# Designing a nanobody against ribosomal protein uL24

An isoleucine on a strand of bacterial uL24, a protein of the large ribosomal subunit, offers a binder both a nonpolar side chain to lean on and a backbone to pair with.

Target sequence: MNKIKVKDEVILIAGKDKGSIGTVTKITNNKVVVEGLNIAKKHVKPNPNAGVTGGIIDTEMPVAISNVAIYNAKTKKADRVGMRSDKEGNKERFFKSNGDSIV

Starting nanobody: QVQLQESGGGLVQAGGSLRLSCTASGRLDGIAAMGWFRQAPGKDREFVAAINLRNGKTDNAGSVKGRFTISRDNAKNTVYLQMNSLKPEDTAVYYCAASRSIRLYDEERYDYWGQGTQVTVSS

A model of the two together, with the target as the first chain:
């Protein structure tokens, strides 16, 4: 069960940016886009109407969700997501290594 | 670890310019950002500028925007801070820092720090 959400801070555990940490900006199916990571160069046609200047543009490419882990900033390590009930009875995510809530 | 070597600090008259350099060495796997923080006597350390080493995007503190420019030379594992139009309030120890995170402004994400280089701007 994958509990990674948009705005989570994640660390890449495989690929060219392994070890780098970033914020999830988009999740689709089994892939995530992480801000500023997994950059590929694309030739993009100019489109002034859409504000696109064109040329060779750095593009954030999707990464398989199995290649990222939640990042625990207190332990400075990759972690796992746990689920529990909060004081109001709502489900909340927590870092398995130290029990801190994931907001 | 990661070792950071700063250079380029010194004494300069107000209105003048300096260029700081910081070279990273050691285990650089995962390092995604480098930047500069500064600390004036009696003040908290504050963010100055940083660069995402993966895509070249930069962030600058508002107080230095338009005057300071950060740049990189990835082949040399080096970042530069070009400081123009210097003011006496820019006087501080300037620290190079490196992070695995691309949250450029967030001091808590920087795990590696240089020893600092003094910049003094005289009136």
């Amino acid at each position: 069960m994958n509990k990674i959400k948009v705005k989570d801070e994640v660390i890449l555990i495989a690929g060219k940016d392994k070890g780098s940490i970033g914020t999830v900006t988009k999740i689709t199916n089994n892939k995530v886009v992480v801000e500023g990571l997994n950059i590929a160069k694309k030739h993009v046609k100019p489109n002034p109407n859409a504000g696109v200047t064109g040329g060779i543009i750095d593009t954030e490419m999707p990464v398989a969700i199995s290649n990222v882990a939640i990042y625990n900033a207190k332990t400075k390590k990759a972690d796992r997501v746990g689920m529990r009930s909060d004081k109001e009875g709502n489900k909340e995510r927590f870092f398995k290594s130290n029990g801190d809530s994931i907001v | 670890q990661v070792q950071l070597q700063e250079s380029g600090g010194g004494l300069v008259q107000a209105g003048g310019s300096l260029r700081l350099s910081c070279t990273a060495s050691g285990r650089l796997d995962g390092i995604a950002a480098m930047g500069w923080f500064r600390q004036a006597p009696g003040k908290d350390r504050e963010f100055v500028a940083a660069i995402n080493l993966r895509n070249g995007k930069t962030d600058n503190a508002g107080s230095v925007k338009g005057r300071f420019t950060i740049s990189r030379d990835n082949a040399k594992n080096t970042v530069y801070l070009q400081m123009n139009s210097l003011k006496p309030e820019d006087t501080a120890v300037y620290y190079c820092a490196a992070s695995r995170s691309i949250r450029l402004y967030d001091e808590e994400r920087y795990d590696y720090w240089g020893q600092g280089t003094q910049v003094t701007v005289s009136s």

That isoleucine is target I21, and binder CDR3 residues R100, S101 and I102 lie along it. Around it are the target's charged E9, D17 and K76. Numbering is sequential along each chain, rather than by an antibody scheme. All structures and binding effects here are computed estimates that experiments would have to confirm.

Each step alters the template, meaning the best design so far, which is initially the starting nanobody. Replacements are always in the binder, and target residues are labelled as such.

Step 1. Q: N55 in CDR2 rests against target I39, and R109 in CDR3 forms a salt bridge with target E9. What does N55D/R109N do? A: It is predicted to impair binding. D55 only grazes target I39, N109 has no lasting partner, and I102 loses its backbone hydrogen bond to target I21. Removing a charge pair and placing an acid by a nonpolar side chain may both contribute.

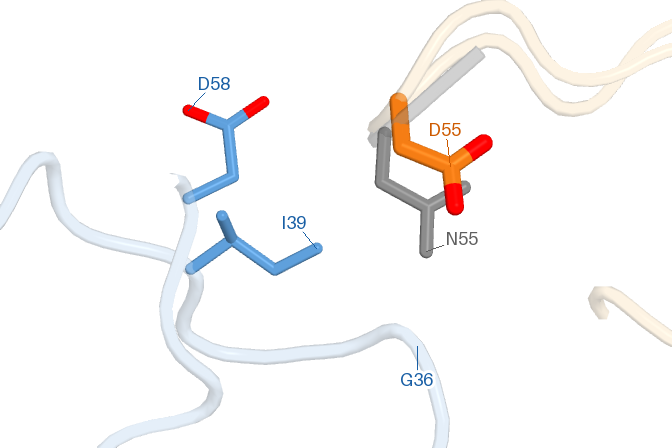
N55D near target G36, I39 and D58, with the old side chain gray, the new one orange and target residues blue. These views use one predicted model apiece and draw its polar contacts as dashes; the description keeps to bonds found in a majority of the models.

Step 2. Q: In CDR3, R103 pairs with target E9, while D111 lies against target K76 in a salt bridge. How does R103N/D111R fare? A: Predicted binding is far weaker, and no reliable pose emerges. A likely reason is that both charge pairs disappear, while R111 would face a positive lysine.

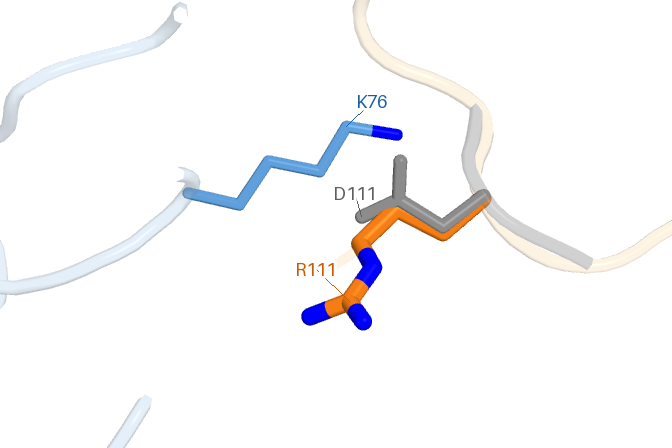
D111R laid onto the template's pose, beside target K76.

Step 3. Q: R54 in CDR2 forms a salt bridge with target D17 and a hydrogen bond to target S20. R100 meets target I21 through backbone and side chain, and hydrogen-bonds to target Y71 and the target K76 backbone. What follows from R54I/R100W? A: The pair is predicted to destabilize the complex greatly. The binder's placement is uncertain, but neither hydrophobic replacement is likely to reproduce arginine's polar bonds.

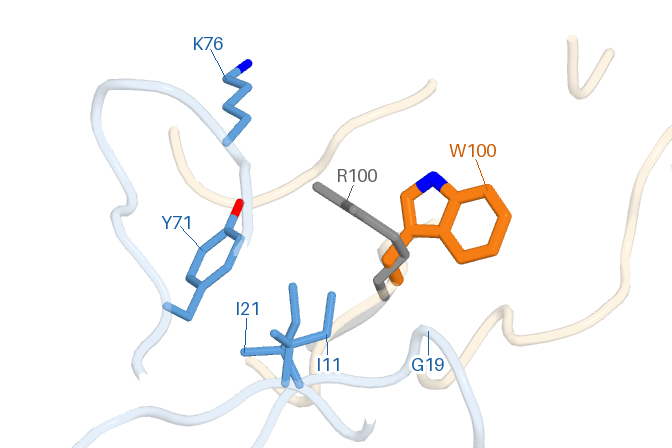
R100W laid onto the template's pose, near target I21, Y71 and K76.

Step 4. Q: G30 in CDR1 hydrogen-bonds through its backbone to target S20, and R100 spans target I21, Y71 and K76. What about G30L/R100N? A: It underperforms badly in silico, with no dependable pose. Leucine may crowd the loop, and asparagine is probably too short to match arginine's reach.

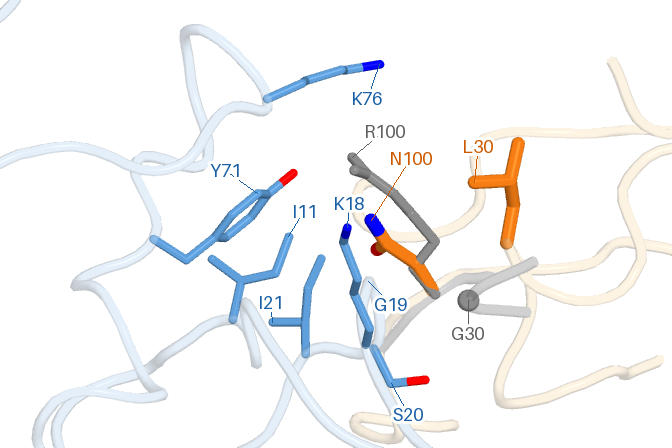
G30L/R100N laid onto the template's pose, near target S20, I21 and Y71.

Step 5. Q: I102 pairs with the backbone of target I21 and touches target E35, while G30 bonds to target S20. How does G30L/I102V compare with the template? A: It is expected to reduce affinity. The new contacts are unresolved, so lost glycine flexibility and poorer packing by the smaller valine are only possibilities.

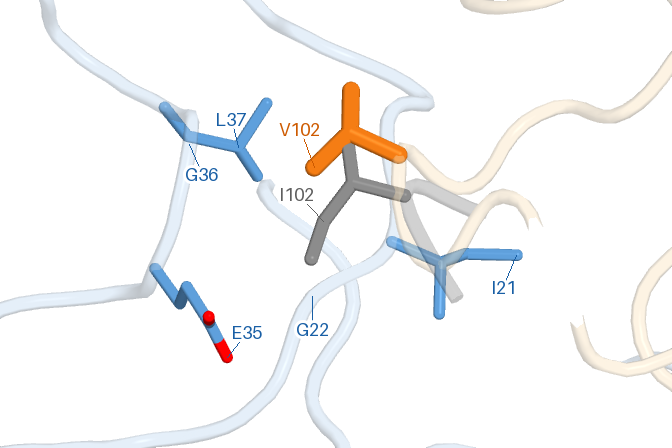
I102V among target I21, E35, G36 and L37.

Step 6. Q: I102 sits by target I21 and E35, and D111 pairs with target K76. What does I102W/D111G bring? A: Predicted binding is much weaker, without a trustworthy pose. Tryptophan may be too bulky here, and glycine cannot keep the salt bridge.

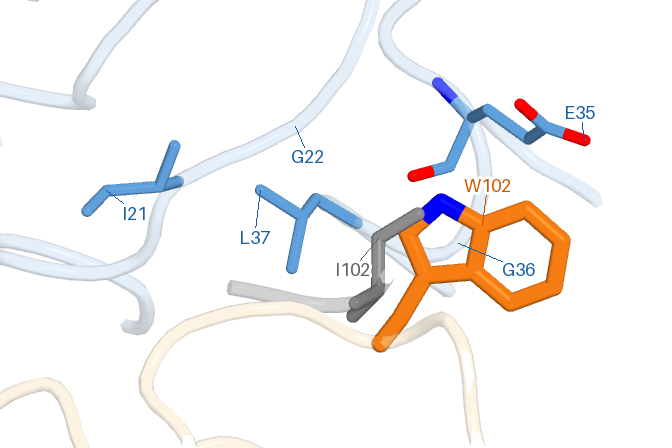
I102W among target I21, G22, E35 and L37.

Step 7. Q: R100 engages target I21, Y71 and K76, whereas Y105 in CDR3 has no persistent contact. What happens with R100L/Y105T? A: It is predicted to impair binding severely. No clear arrangement emerges, but the first replacement is the likelier cause, since leucine's side chain cannot hydrogen-bond.

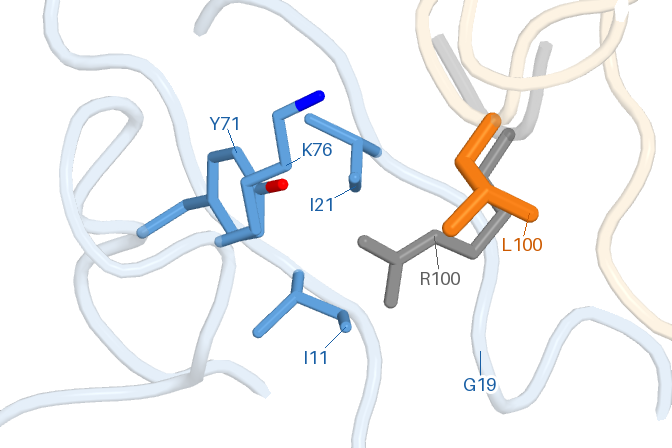
R100L near target I21, Y71 and K76.

Step 8. Q: A32 in CDR1 just brushes target S20 and L37, and R100 lies along target I21. How does A32L/R100L do? A: It is expected to reduce affinity sharply, and its pose is uncertain. Added nonpolar bulk apparently cannot make up for arginine's polar bonds.

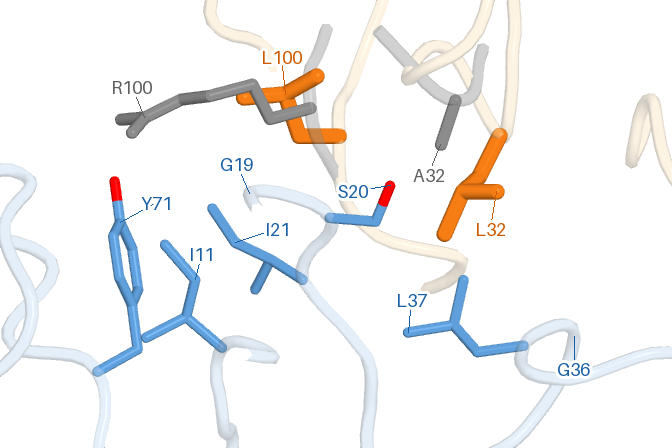
A32L/R100L near target S20, I21, L37 and Y71.

Step 9. Q: R54 and R103 form salt bridges with target D17 and E9, respectively. What is the effect of R54Y/R103L? A: It is predicted to destabilize the complex severely. The geometry is unresolved, though leaving both target acids without these positive partners is a plausible cause.

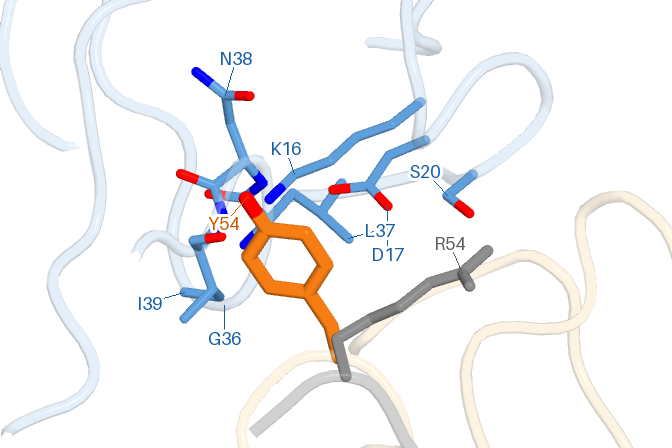
R54Y laid onto the template's pose, near target D17, S20 and L37.

Step 10. Q: A32 skims target S20 and L37, while R100 reaches across target I21 to target Y71 and K76. What comes of A32D/R100I? A: Predicted binding is far weaker, with no settled pose. Aspartate may be costly to bury near the target's leucine, and isoleucine lacks arginine's polar tip.

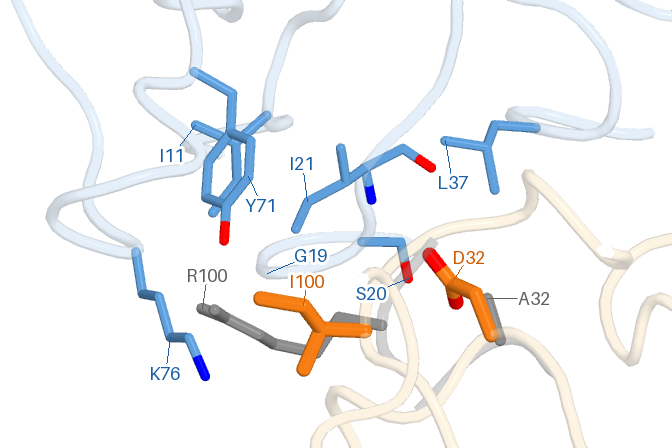
A32D/R100I laid onto the template's pose, near target S20, I21 and L37.

Step 11. Q: R100 and I102 both hydrogen-bond to the backbone of target I21. How does R100I/I102L fare? A: It underperforms heavily in silico and cannot be placed reliably. Both new residues could in principle keep the backbone bonds, which suggests that the side chains matter too.

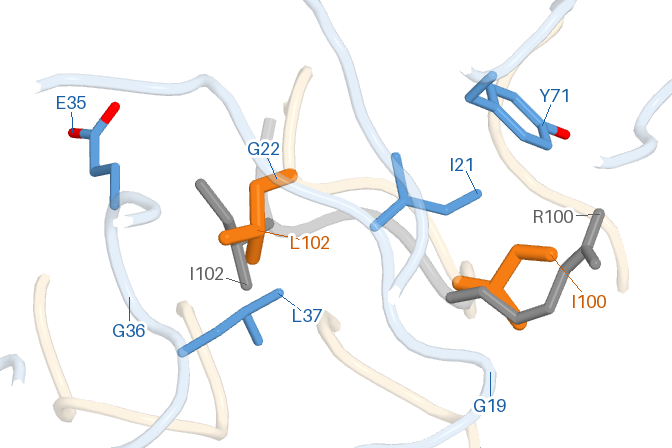
R100I/I102L near target I21, E35 and Y71.

Step 12. Q: Neither D29 in CDR1 nor Y105 in CDR3 touches the target consistently. What does D29E/Y105S do? A: It is predicted to improve binding and becomes the template. E29 grazes target K18, S105 has no stable partner, and N52 in CDR2 gains a hydrogen bond to the target G36 backbone. The longer acid may reach toward the lysine more easily, but these small changes do not fully explain the gain.

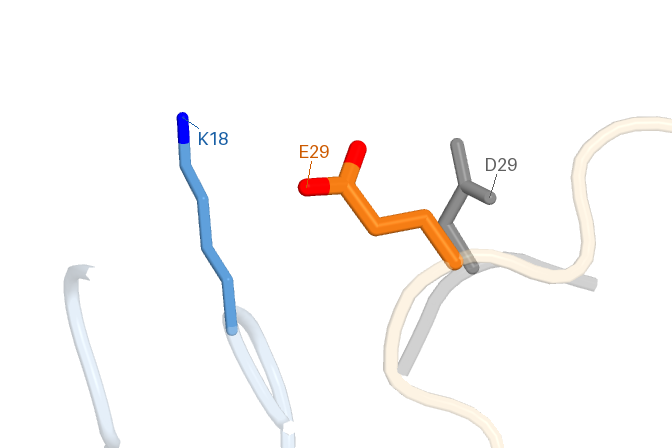
D29E beside target K18.

Step 13. Q: N52 now bonds to the target G36 backbone, and S101 rests on target I21. What follows from N52D/S101D? A: It is expected to reduce affinity greatly, and no credible pose is found. Aspartate lacks asparagine's donor for a backbone carbonyl, and a charge against the target's isoleucine is probably unfavorable.

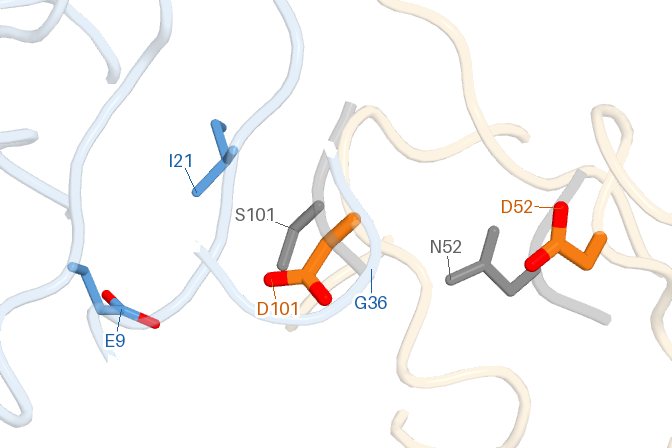
N52D/S101D near target E9, I21 and G36.

Step 14. Q: R54 engages target D17 and S20, while S101 touches target I21. What about R54K/S101M? A: It outperforms the template in silico and takes its place. K54 keeps arginine's bonds and adds packing with target L37, while M101 touches target E9 and I21. E29 settles against target K18 and I102 against target G36. This broader packing may outweigh the loss of N52's bond to target G36, N55's contact with target I39 and I102's backbone bond to target I21.

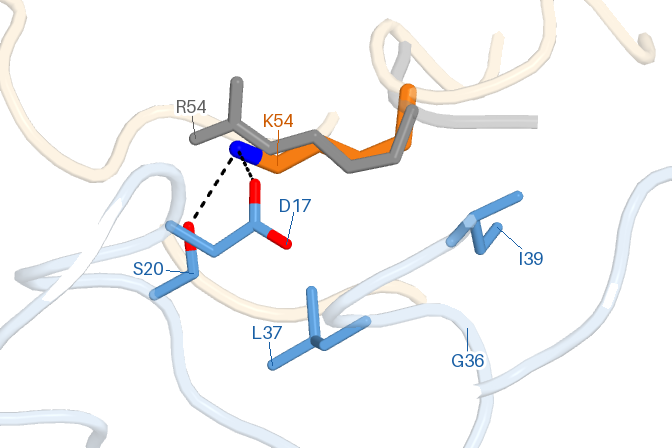
R54K near target D17, S20 and L37.

Step 15. Q: K54 contacts target D17, S20 and L37, and R100 pairs with the target I21 backbone. How does K54R/R100P do? A: Predicted binding is much weaker, and the pose is doubtful. Earlier templates accommodate R54, so suspicion falls on proline, which has neither a backbone NH nor arginine's reach.

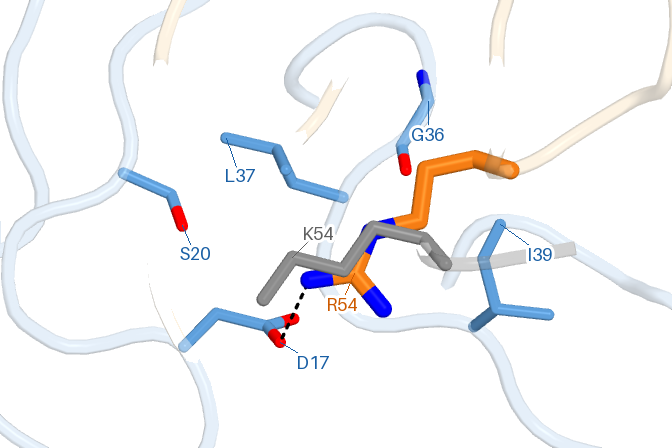
K54R near target D17, S20 and L37.

Step 16. Q: M101 lies against target E9 and I21, and I102 against target G36. What does M101S/I102T bring? A: It is predicted to stabilize the complex and becomes the template. S101 touches target I21. T102 restores backbone pairing with that residue, hydrogen-bonds to the target E35 backbone and nestles against target G36 and L37. N52 and N55 regain their contacts and R103 presses against target E9, although E29's packing with target K18 and K54's bond to target S20 lapse. Threonine's hydroxyl and methyl plausibly suit this mixed surface, but the return to serine may also help.

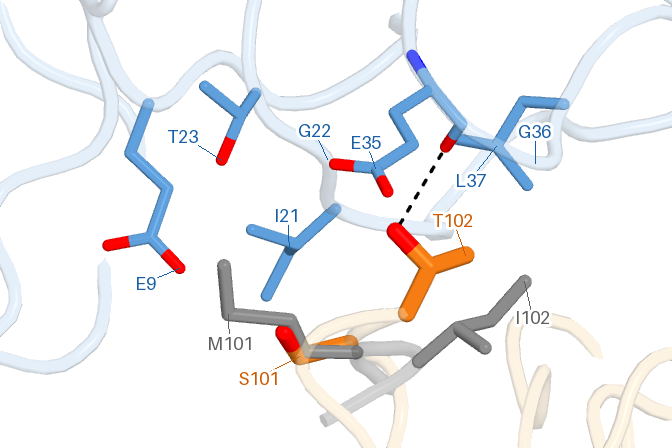
M101S/I102T near target E9, I21, E35, G36 and L37.

Step 17. Q: G30 still bonds to target S20, and R100 to target I21, Y71 and K76. What happens with G30L/R100I? A: It is predicted to impair binding greatly, leaving the contacts undetermined. Crowding in CDR1 and the loss of arginine's hydrogen bonds are again plausible causes.

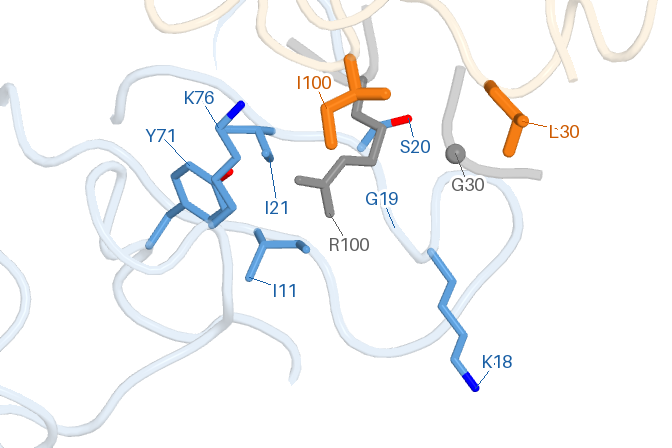
G30L/R100I near target S20, I21, Y71 and K76.

Step 18. Q: S101 touches target I21, and R109 lies against target E9 in a salt bridge. How does S101L/R109H fare? A: It underperforms by a wide margin in silico. L101 contacts target I21 and Y71, but H109 has no lasting partner. Hydrogen bonds vanish from N52 to target G36, R100 to target Y71 and R103 to target T23. Methionine is tolerated at 101 in step 14, so the lost charge or leucine's branching seems a likelier cause than size alone.

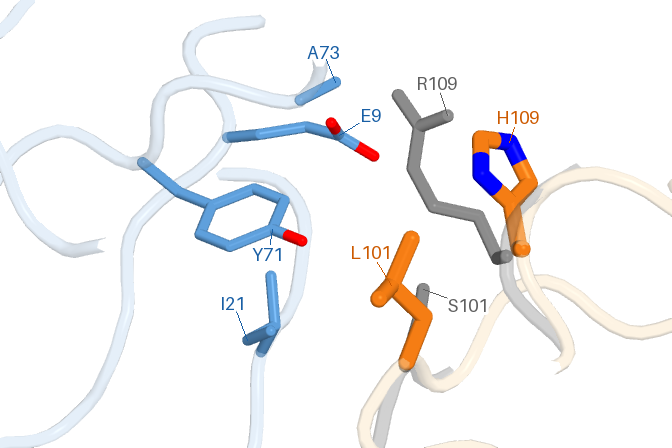
S101L/R109H near target E9, I21, Y71 and A73.

Step 19. Q: G30 bonds to target S20, and K54 forms a salt bridge with target D17. What is the effect of G30A/K54V? A: Predicted binding is far weaker. A30 keeps the backbone bond and touches target G19, V54 rests on target L37 and I39, and S101 gains a hydrogen bond to target E9. These additions apparently do not repay the lost salt bridge, though alanine may carry its own cost.

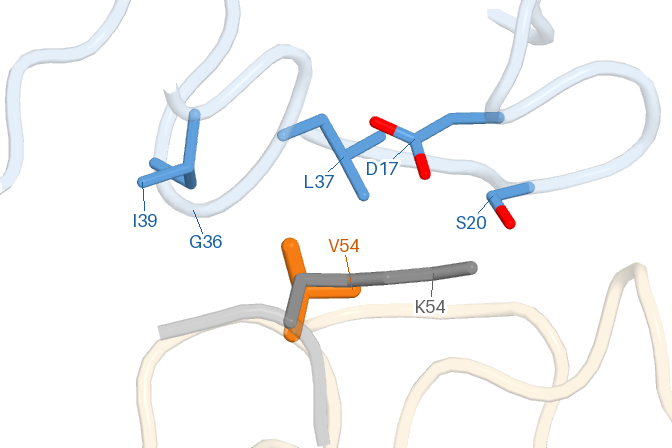
K54V near target D17, L37 and I39.

The best design is the template from step 16, which carries D29E/R54K/I102T/Y105S. Its predicted binding is far stronger than the starting nanobody's, and its interface is modelled with confidence.

Final sequence: QVQLQESGGGLVQAGGSLRLSCTASGRLEGIAAMGWFRQAPGKDREFVAAINLKNGKTDNAGSVKGRFTISRDNAKNTVYLQMNSLKPEDTAVYYCAASRSTRLSDEERYDYWGQGTQVTVSS

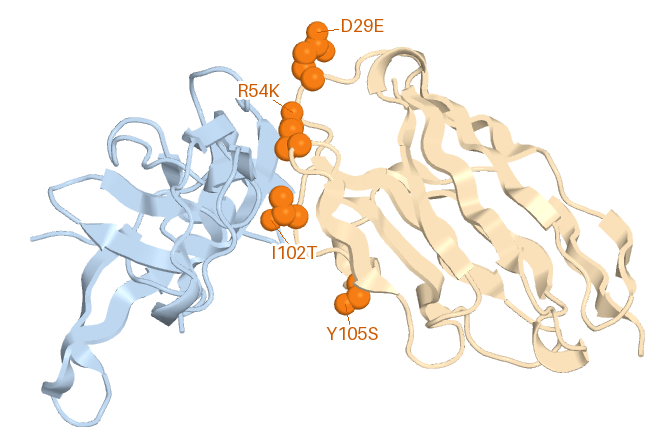
The final complex, with the target pale blue, the binder pale orange and side chains that differ from the start as orange spheres.

Because every step combines replacements, preferences at single positions are inferences. The predictions favor a CDR3 that pairs with the backbone of target I21. Arginine at 100 supplies both packing and a polar tip reaching target Y71 and K76, serine fits at 101, and threonine at 102 combines packing with a bond to the target E35 backbone.

Around this core, they favor complementary charges: R103 and R109 for target E9, lysine or arginine at 54 for target D17, and D111 for target K76. G30, N52 and N55 add support at target S20, G36 and I39, respectively.

The predictions argue against replacing R100, enlarging G30, putting acids at 52, 55 or 101, and trading salt bridges for nonpolar contact. They favor modest adjustments that preserve the charge pairs and offer hydrogen bonds to the target's exposed backbone.